Editing a minibinder against a response regulator receiver domain

The starting design is a 63-residue helical minibinder that lays its third helix across the target, a response regulator receiver domain-containing protein from Ohtaekwangia koreensis. Every structure and binding outcome described here is computed rather than measured.

Target sequence: MNQSTRHSFGNKLNEYSLHTRPMDHKKKILIADDDEDVLLLLRKILHDNGFEVQCLRNANTIVDGMSEWPDLFILNKEMAVIDGIAICKYPKLHKVASNIPIVMISGVDCQQKAKAAGVDCFIEKPLDTTKLLEAINHCLFVPH

Starting binder: MLTTKEKIIAYAYSDDPEAHDLLIDLHKKLKDDPEEFTVFMHAYAILEQRGQDDAVERIREAN

The binder's Phe37 sits among the target's Met66, Trp69, Phe73, Tyr90, Pro91, His94 and Ala97. Further along that helix, Met41 and Ala45 meet the target's Ile87, and Glu48 forms a salt bridge with the target's Lys89. The binder's second and fourth helices also reach the target's Tyr90. Each variant is compared with the template, meaning the best design so far.

The first variant is F40Y, which adds a hydroxyl to a binder ring lying against the target's Tyr90. This is predicted to diminish binding sharply. The variant cannot be placed reliably on the target, so there are no new contacts to read. Possibly the hydroxyl has neither room nor a hydrogen-bonding partner.

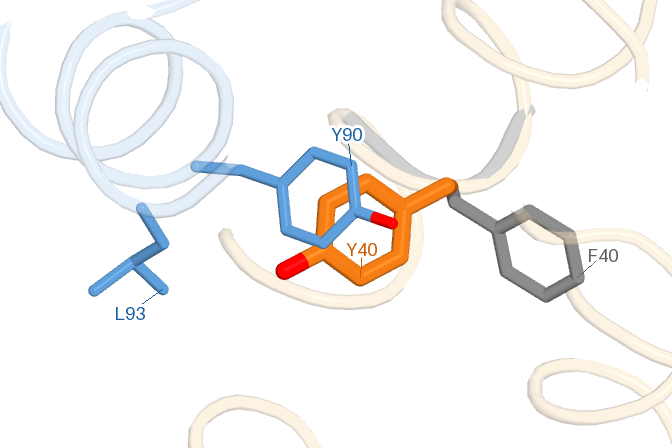
F40Y laid onto the earlier design's pose near target Tyr90 and Leu93, with the old side chain gray, the new one orange and target residues blue. These views use one predicted model apiece and draw its polar contacts as dashes; a bond that most other predictions lack is treated as absent in the text.

P34G removes the binder proline that touches the target's Met66, Glu68 and Trp69. Predicted binding is greatly diminished, and no dependable pose emerges. Glycine offers no side chain to this patch and makes the backbone more flexible, and either could be costly.

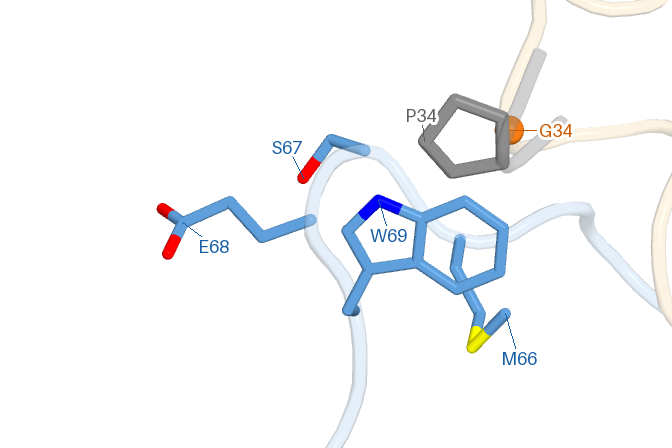
P34G laid onto the earlier design's pose, with target Met66, Ser67, Glu68 and Trp69.

P34I puts a branched hydrocarbon at the same spot, facing the target's Met66, Glu68 and Trp69. It is predicted to boost binding and becomes the template. Ile34 keeps those contacts and adds the target's Ser67. Better coverage of the patch seems to outweigh the losses elsewhere, which include hydrogen bonds from the binder's Asp32 and Glu35 to the target's His94 and Met66, respectively.

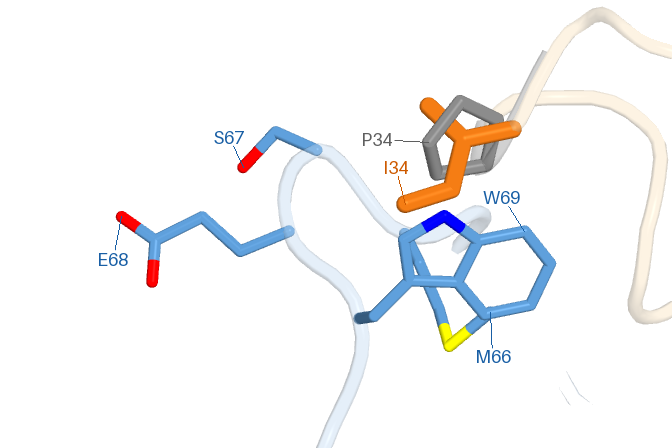
P34I beside target Met66, Ser67, Glu68 and Trp69.

F40Y is now tried with Ile34 in place, again altering the ring next to the target's Tyr90. Once more it is predicted to diminish binding severely, with no trustworthy placement. Getting this result in both backgrounds suggests the position has little tolerance for the hydroxyl.

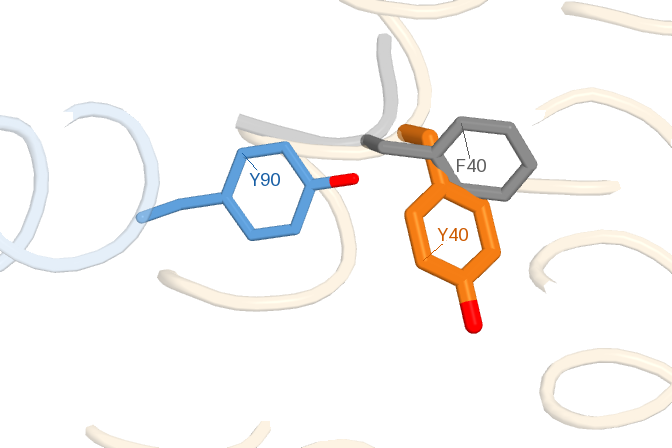
F40Y laid onto the earlier design's pose, with target Tyr90.

The next variant combines F37L and A45F. The binder's Phe37 occupies the pocket lined by the target's Trp69, Phe73 and Tyr90, while Ala45 rests against the target's Ala86 and Ile87. Together the edits are predicted to diminish binding greatly, and the pose becomes uncertain. Leucine may underfill the pocket, or phenylalanine may crowd the alanine's space, but the two effects cannot be separated.

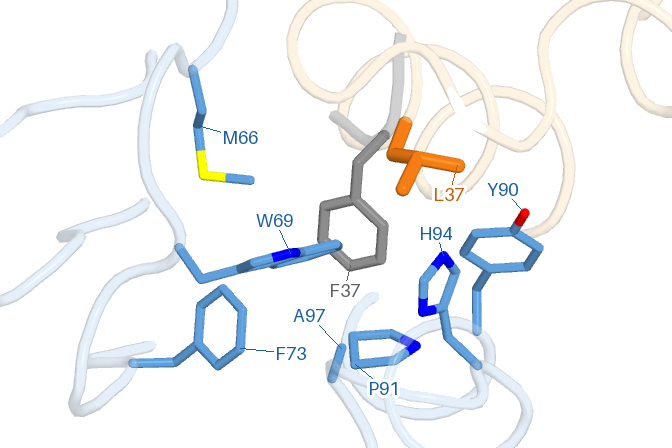
F37L laid onto the earlier design's pose, among target residues including Trp69, Phe73 and Tyr90.

T38F enlarges a binder threonine that touches the target's Leu56 and Met66. The prediction is diminished binding, even though the ring keeps both contacts and also reaches the target's Leu30, Val63 and Phe73. Further along the helix, the binder's Tyr44 loses the target's Lys89, and Gln49 loses its hydrogen bond to the backbone of the target's Val81. The bulk may shift the helix, so more local contact need not mean a better fit.

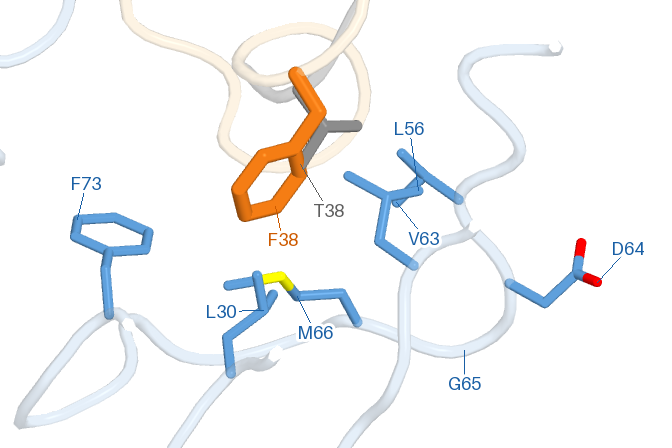
T38F among target Leu30, Leu56, Val63, Met66 and Phe73.

N63L changes the binder's C-terminal residue, an asparagine lying against the target's Leu93. This edit is predicted to boost binding and is carried forward. The leucine touches the target's Tyr90 and His94 as well as Leu93. A nonpolar side chain probably covers this leucine and aromatic surface better than an amide does.

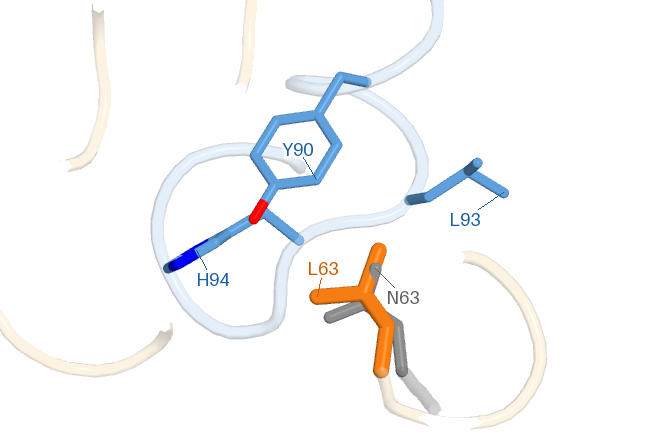
N63L beside target Tyr90, Leu93 and His94.

T38N and H42F come together. In the current template, Thr38 touches the target's Leu56 and Met66 and hydrogen bonds to the backbone of its Asp64, while His42 meets the target's Asn58, Val63, Ile82 and Ile87. The pair is predicted to boost binding, and both edits enter the template. Asn38 preserves the threonine's interactions, and Phe42 adds the target's Leu56 to the histidine's contacts. A nonpolar ring plausibly suits that largely aliphatic patch, though neither edit can be credited alone.

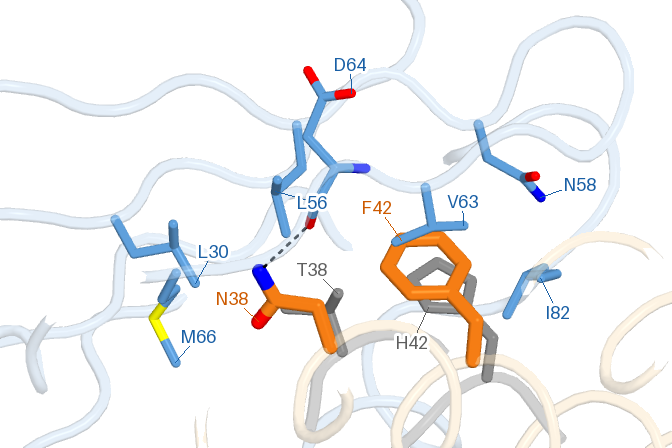
H42F and T38N with target Leu56, Asn58, Val63, Asp64, Met66 and Ile82.

I34P restores the original proline where the binder's isoleucine spans the target's Met66 through Trp69. Binding is predicted to diminish steeply. Proline touches only the target's Glu68 and Trp69, and the return of the earlier hydrogen bonds from the binder's Asp32 and Glu35 does not compensate. Here too, side-chain coverage seems to matter more than those bonds.

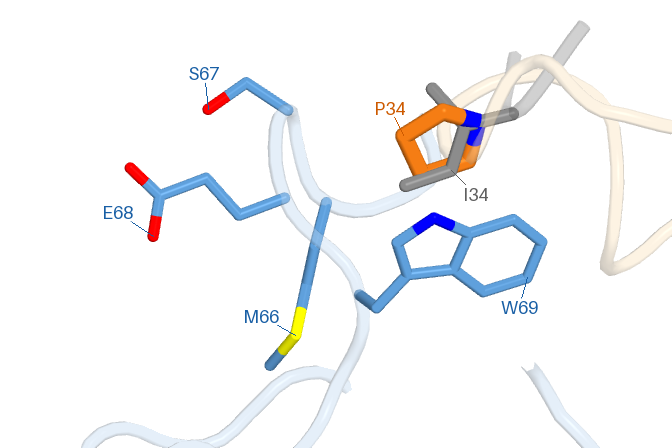
I34P next to target Met66, Ser67, Glu68 and Trp69.

D32R reverses the charge of a binder loop residue that now forms a salt bridge with the target's Lys95. It is predicted to diminish binding by a wide margin. The arginine only grazes the target's His94, and the neighboring binder Lys31 loses its backbone hydrogen bond to that histidine. Replacing an attractive charge pair with like charges probably unsettles the loop.

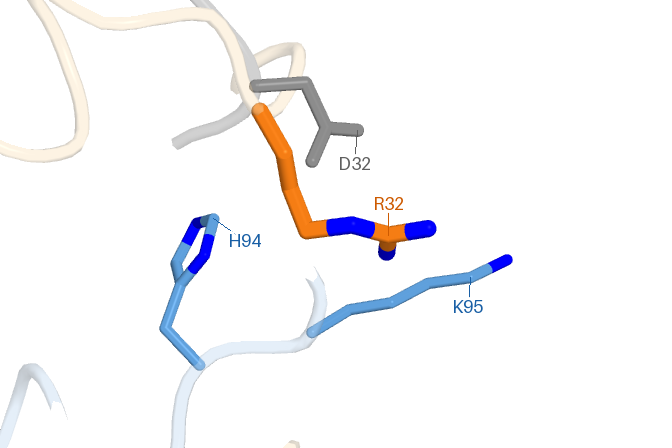
D32R near target His94 and Lys95.

H27R replaces a histidine in the binder's second helix that both rests on and hydrogen bonds to the target's Tyr90. The result is greatly diminished predicted binding. Arginine hardly reaches the tyrosine, and the binder's Glu36 takes over the hydrogen bond, while Lys31 and Asn38 lose theirs to the target. The compact histidine ring likely supplies a geometry that a long, flexible chain cannot.

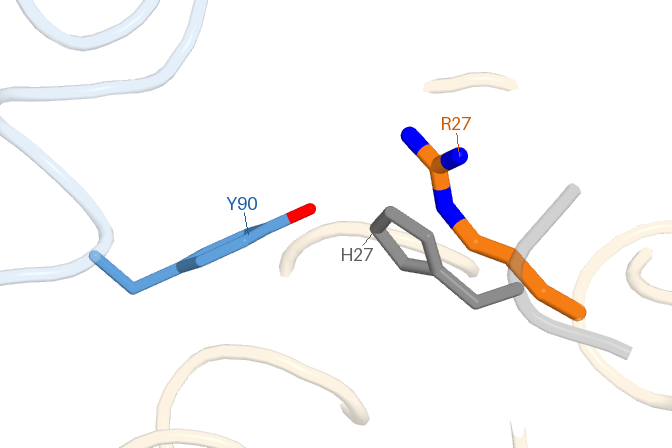
H27R beside target Tyr90.

L63Q puts an amide back at the binder's C-terminus, where leucine lies against the target's Tyr90 and Leu93. This is predicted to diminish binding. Glutamine still touches the target's Leu93 but trades the nonpolar contact with Tyr90 for a hydrogen bond. With leucine ahead of both asparagine and glutamine, the site appears to prefer hydrophobic cover.

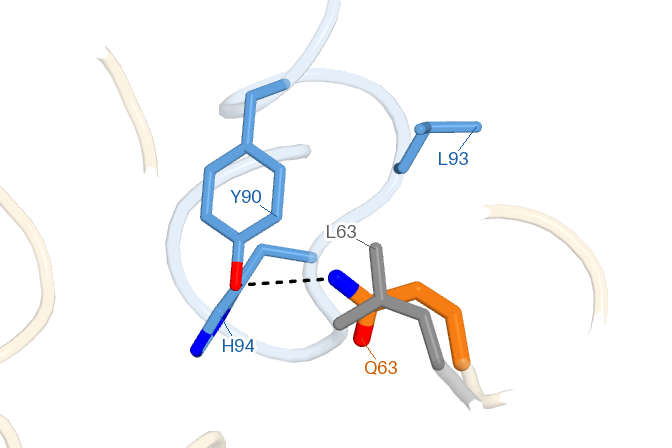
L63Q with target Tyr90, Leu93 and His94.

F37E swaps the binder ring nestled among the target's Met66, Trp69, Phe73 and Tyr90 for an acid. Predicted binding is drastically diminished, and the complex has no reliable arrangement. Glutamate would give up the aromatic contacts and bury a charge in a mostly nonpolar pocket, which likely explains the result.

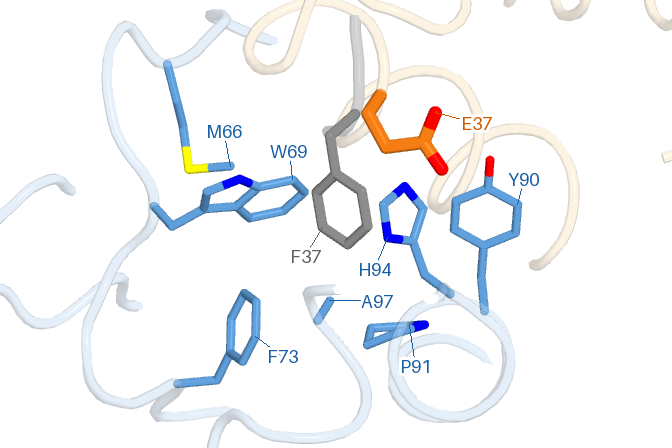
F37E laid onto the earlier design's pose, among target residues including Met66, Trp69, Phe73 and Tyr90.

Another variant pairs E35Q with F42L. The binder's Glu35 only brushes the target's Gly65 and Met66, whereas Phe42 meets the target's Leu56, Asn58, Val63, Ile82 and Ile87. The combination is predicted to diminish binding strongly. Gln35 makes no consistent contact, and Leu42 gains the target's Ala59 but loses Leu56, Asn58 and Ile87. Leucine may be too small for the patch, although the lost charge at position 35 could matter just as much.

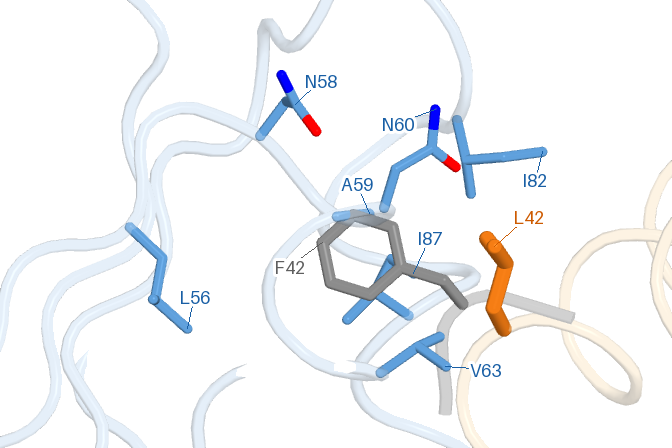
F42L among target Leu56, Asn58, Ala59, Val63, Ile82 and Ile87.

E35L changes that glutamate by itself, at the fringe of the target's Gly65 and Met66. It is predicted to diminish binding heavily. Leucine finds no lasting partner on the target, and the binder's His27, Lys31 and Asn38 all lose contacts. Glu35's own faint contacts do not explain so large an effect. An acid near the start of a helix can stabilize it, so the role may be structural.

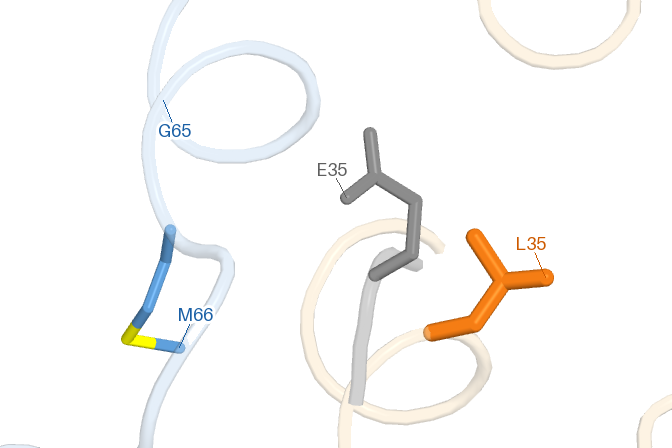
E35L near target Gly65 and Met66.

F42M and Q49N alter the binder ring covering the target's Leu56, Val63 and Ile87, along with a glutamine that touches the target's Ile82 and hydrogen bonds to the backbone at Val81 and Asp83. Jointly they are predicted to diminish binding. Met42 picks up the target's Ala59 but loses Val63 and Ile87, and Asn49 keeps only the bond to Val81. The loss of a broad ring, the shorter amide, or both may be responsible.

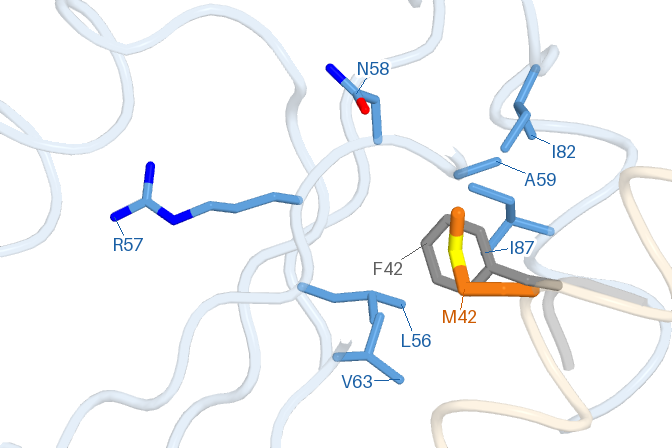
F42M among target Leu56, Asn58, Ala59, Val63, Ile82 and Ile87.

E48Y exchanges the binder glutamate paired with the target's Lys89 for an aromatic residue. Diminished binding is predicted. Tyrosine lies against the target's Ala86 and Lys89, but the salt bridge is gone, and the binder's Phe42 no longer touches the target's Ile87. The added surface apparently does not make up for the charge pair.

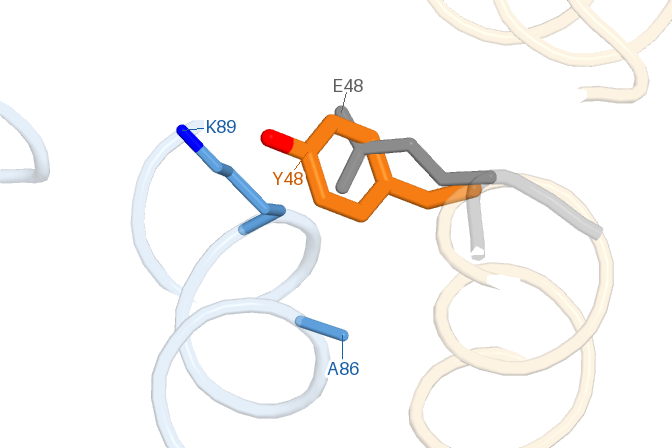
E48Y beside target Ala86 and Lys89.

Y13I and E35N change two peripheral binder residues, with Tyr13 just skimming the target's Val81 and Glu35 skimming its Gly65 and Met66. The variant is predicted to diminish binding greatly and cannot be positioned with confidence. Such light contacts do not account for that. Every variant lacking Glu35 fares poorly, but Y13I could also contribute, perhaps by disturbing the binder's fold.

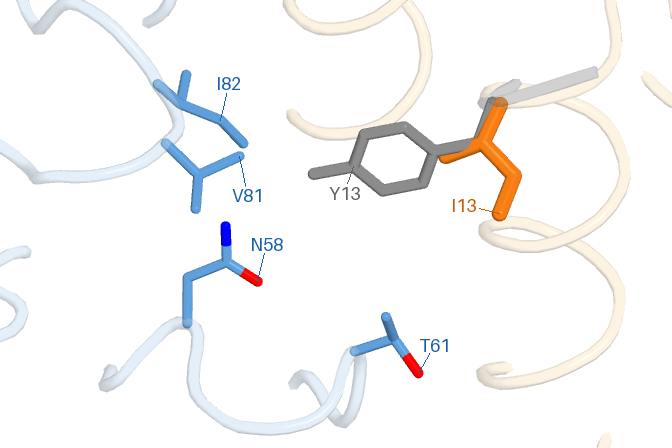
Y13I laid onto the earlier design's pose, with target Asn58, Thr61, Val81 and Ile82.

The best design overall carries P34I, T38N, H42F and N63L. It is predicted to bind far better than the starting design, and its interface is modelled with confidence.

Final binder: MLTTKEKIIAYAYSDDPEAHDLLIDLHKKLKDDIEEFNVFMFAYAILEQRGQDDAVERIREAL

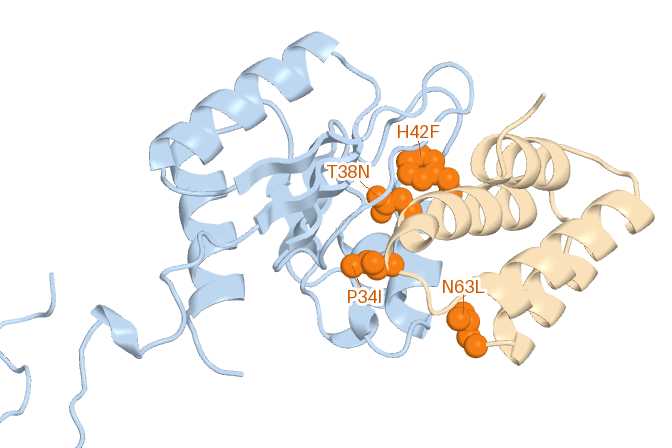
The whole final complex, with the target pale blue, the binder pale orange and the side chains that differ from the start as orange spheres.

For this target, the predictions favor a helix with well-fitted nonpolar side chains. They favor phenylalanine at binder position 37, in the pocket around the target's Trp69 and Phe73, and at position 40, against the target's Tyr90. Isoleucine suits position 34, over the target's Met66 through Trp69, and leucine suits position 63, beside the target's Tyr90 and Leu93. A small polar residue at 38 with phenylalanine at 42 fits the patch around the target's Leu56, though the evidence for Phe42 comes only from paired edits.

Around that core, the predictions favor keeping acids at binder positions 32 and 48 for the target's Lys95 and Lys89, histidine at 27 for the target's Tyr90, and glutamate at 35 despite its faint contact. Gln49, which reaches the target's backbone, and the small Ala45 also seem worth keeping, although neither was changed alone. The predictions argue against a buried charge at 37, a bulky ring at 38, a hydroxyl on the ring at 40, glycine or proline at 34, and trading nonpolar contact for a hydrogen bond at 63.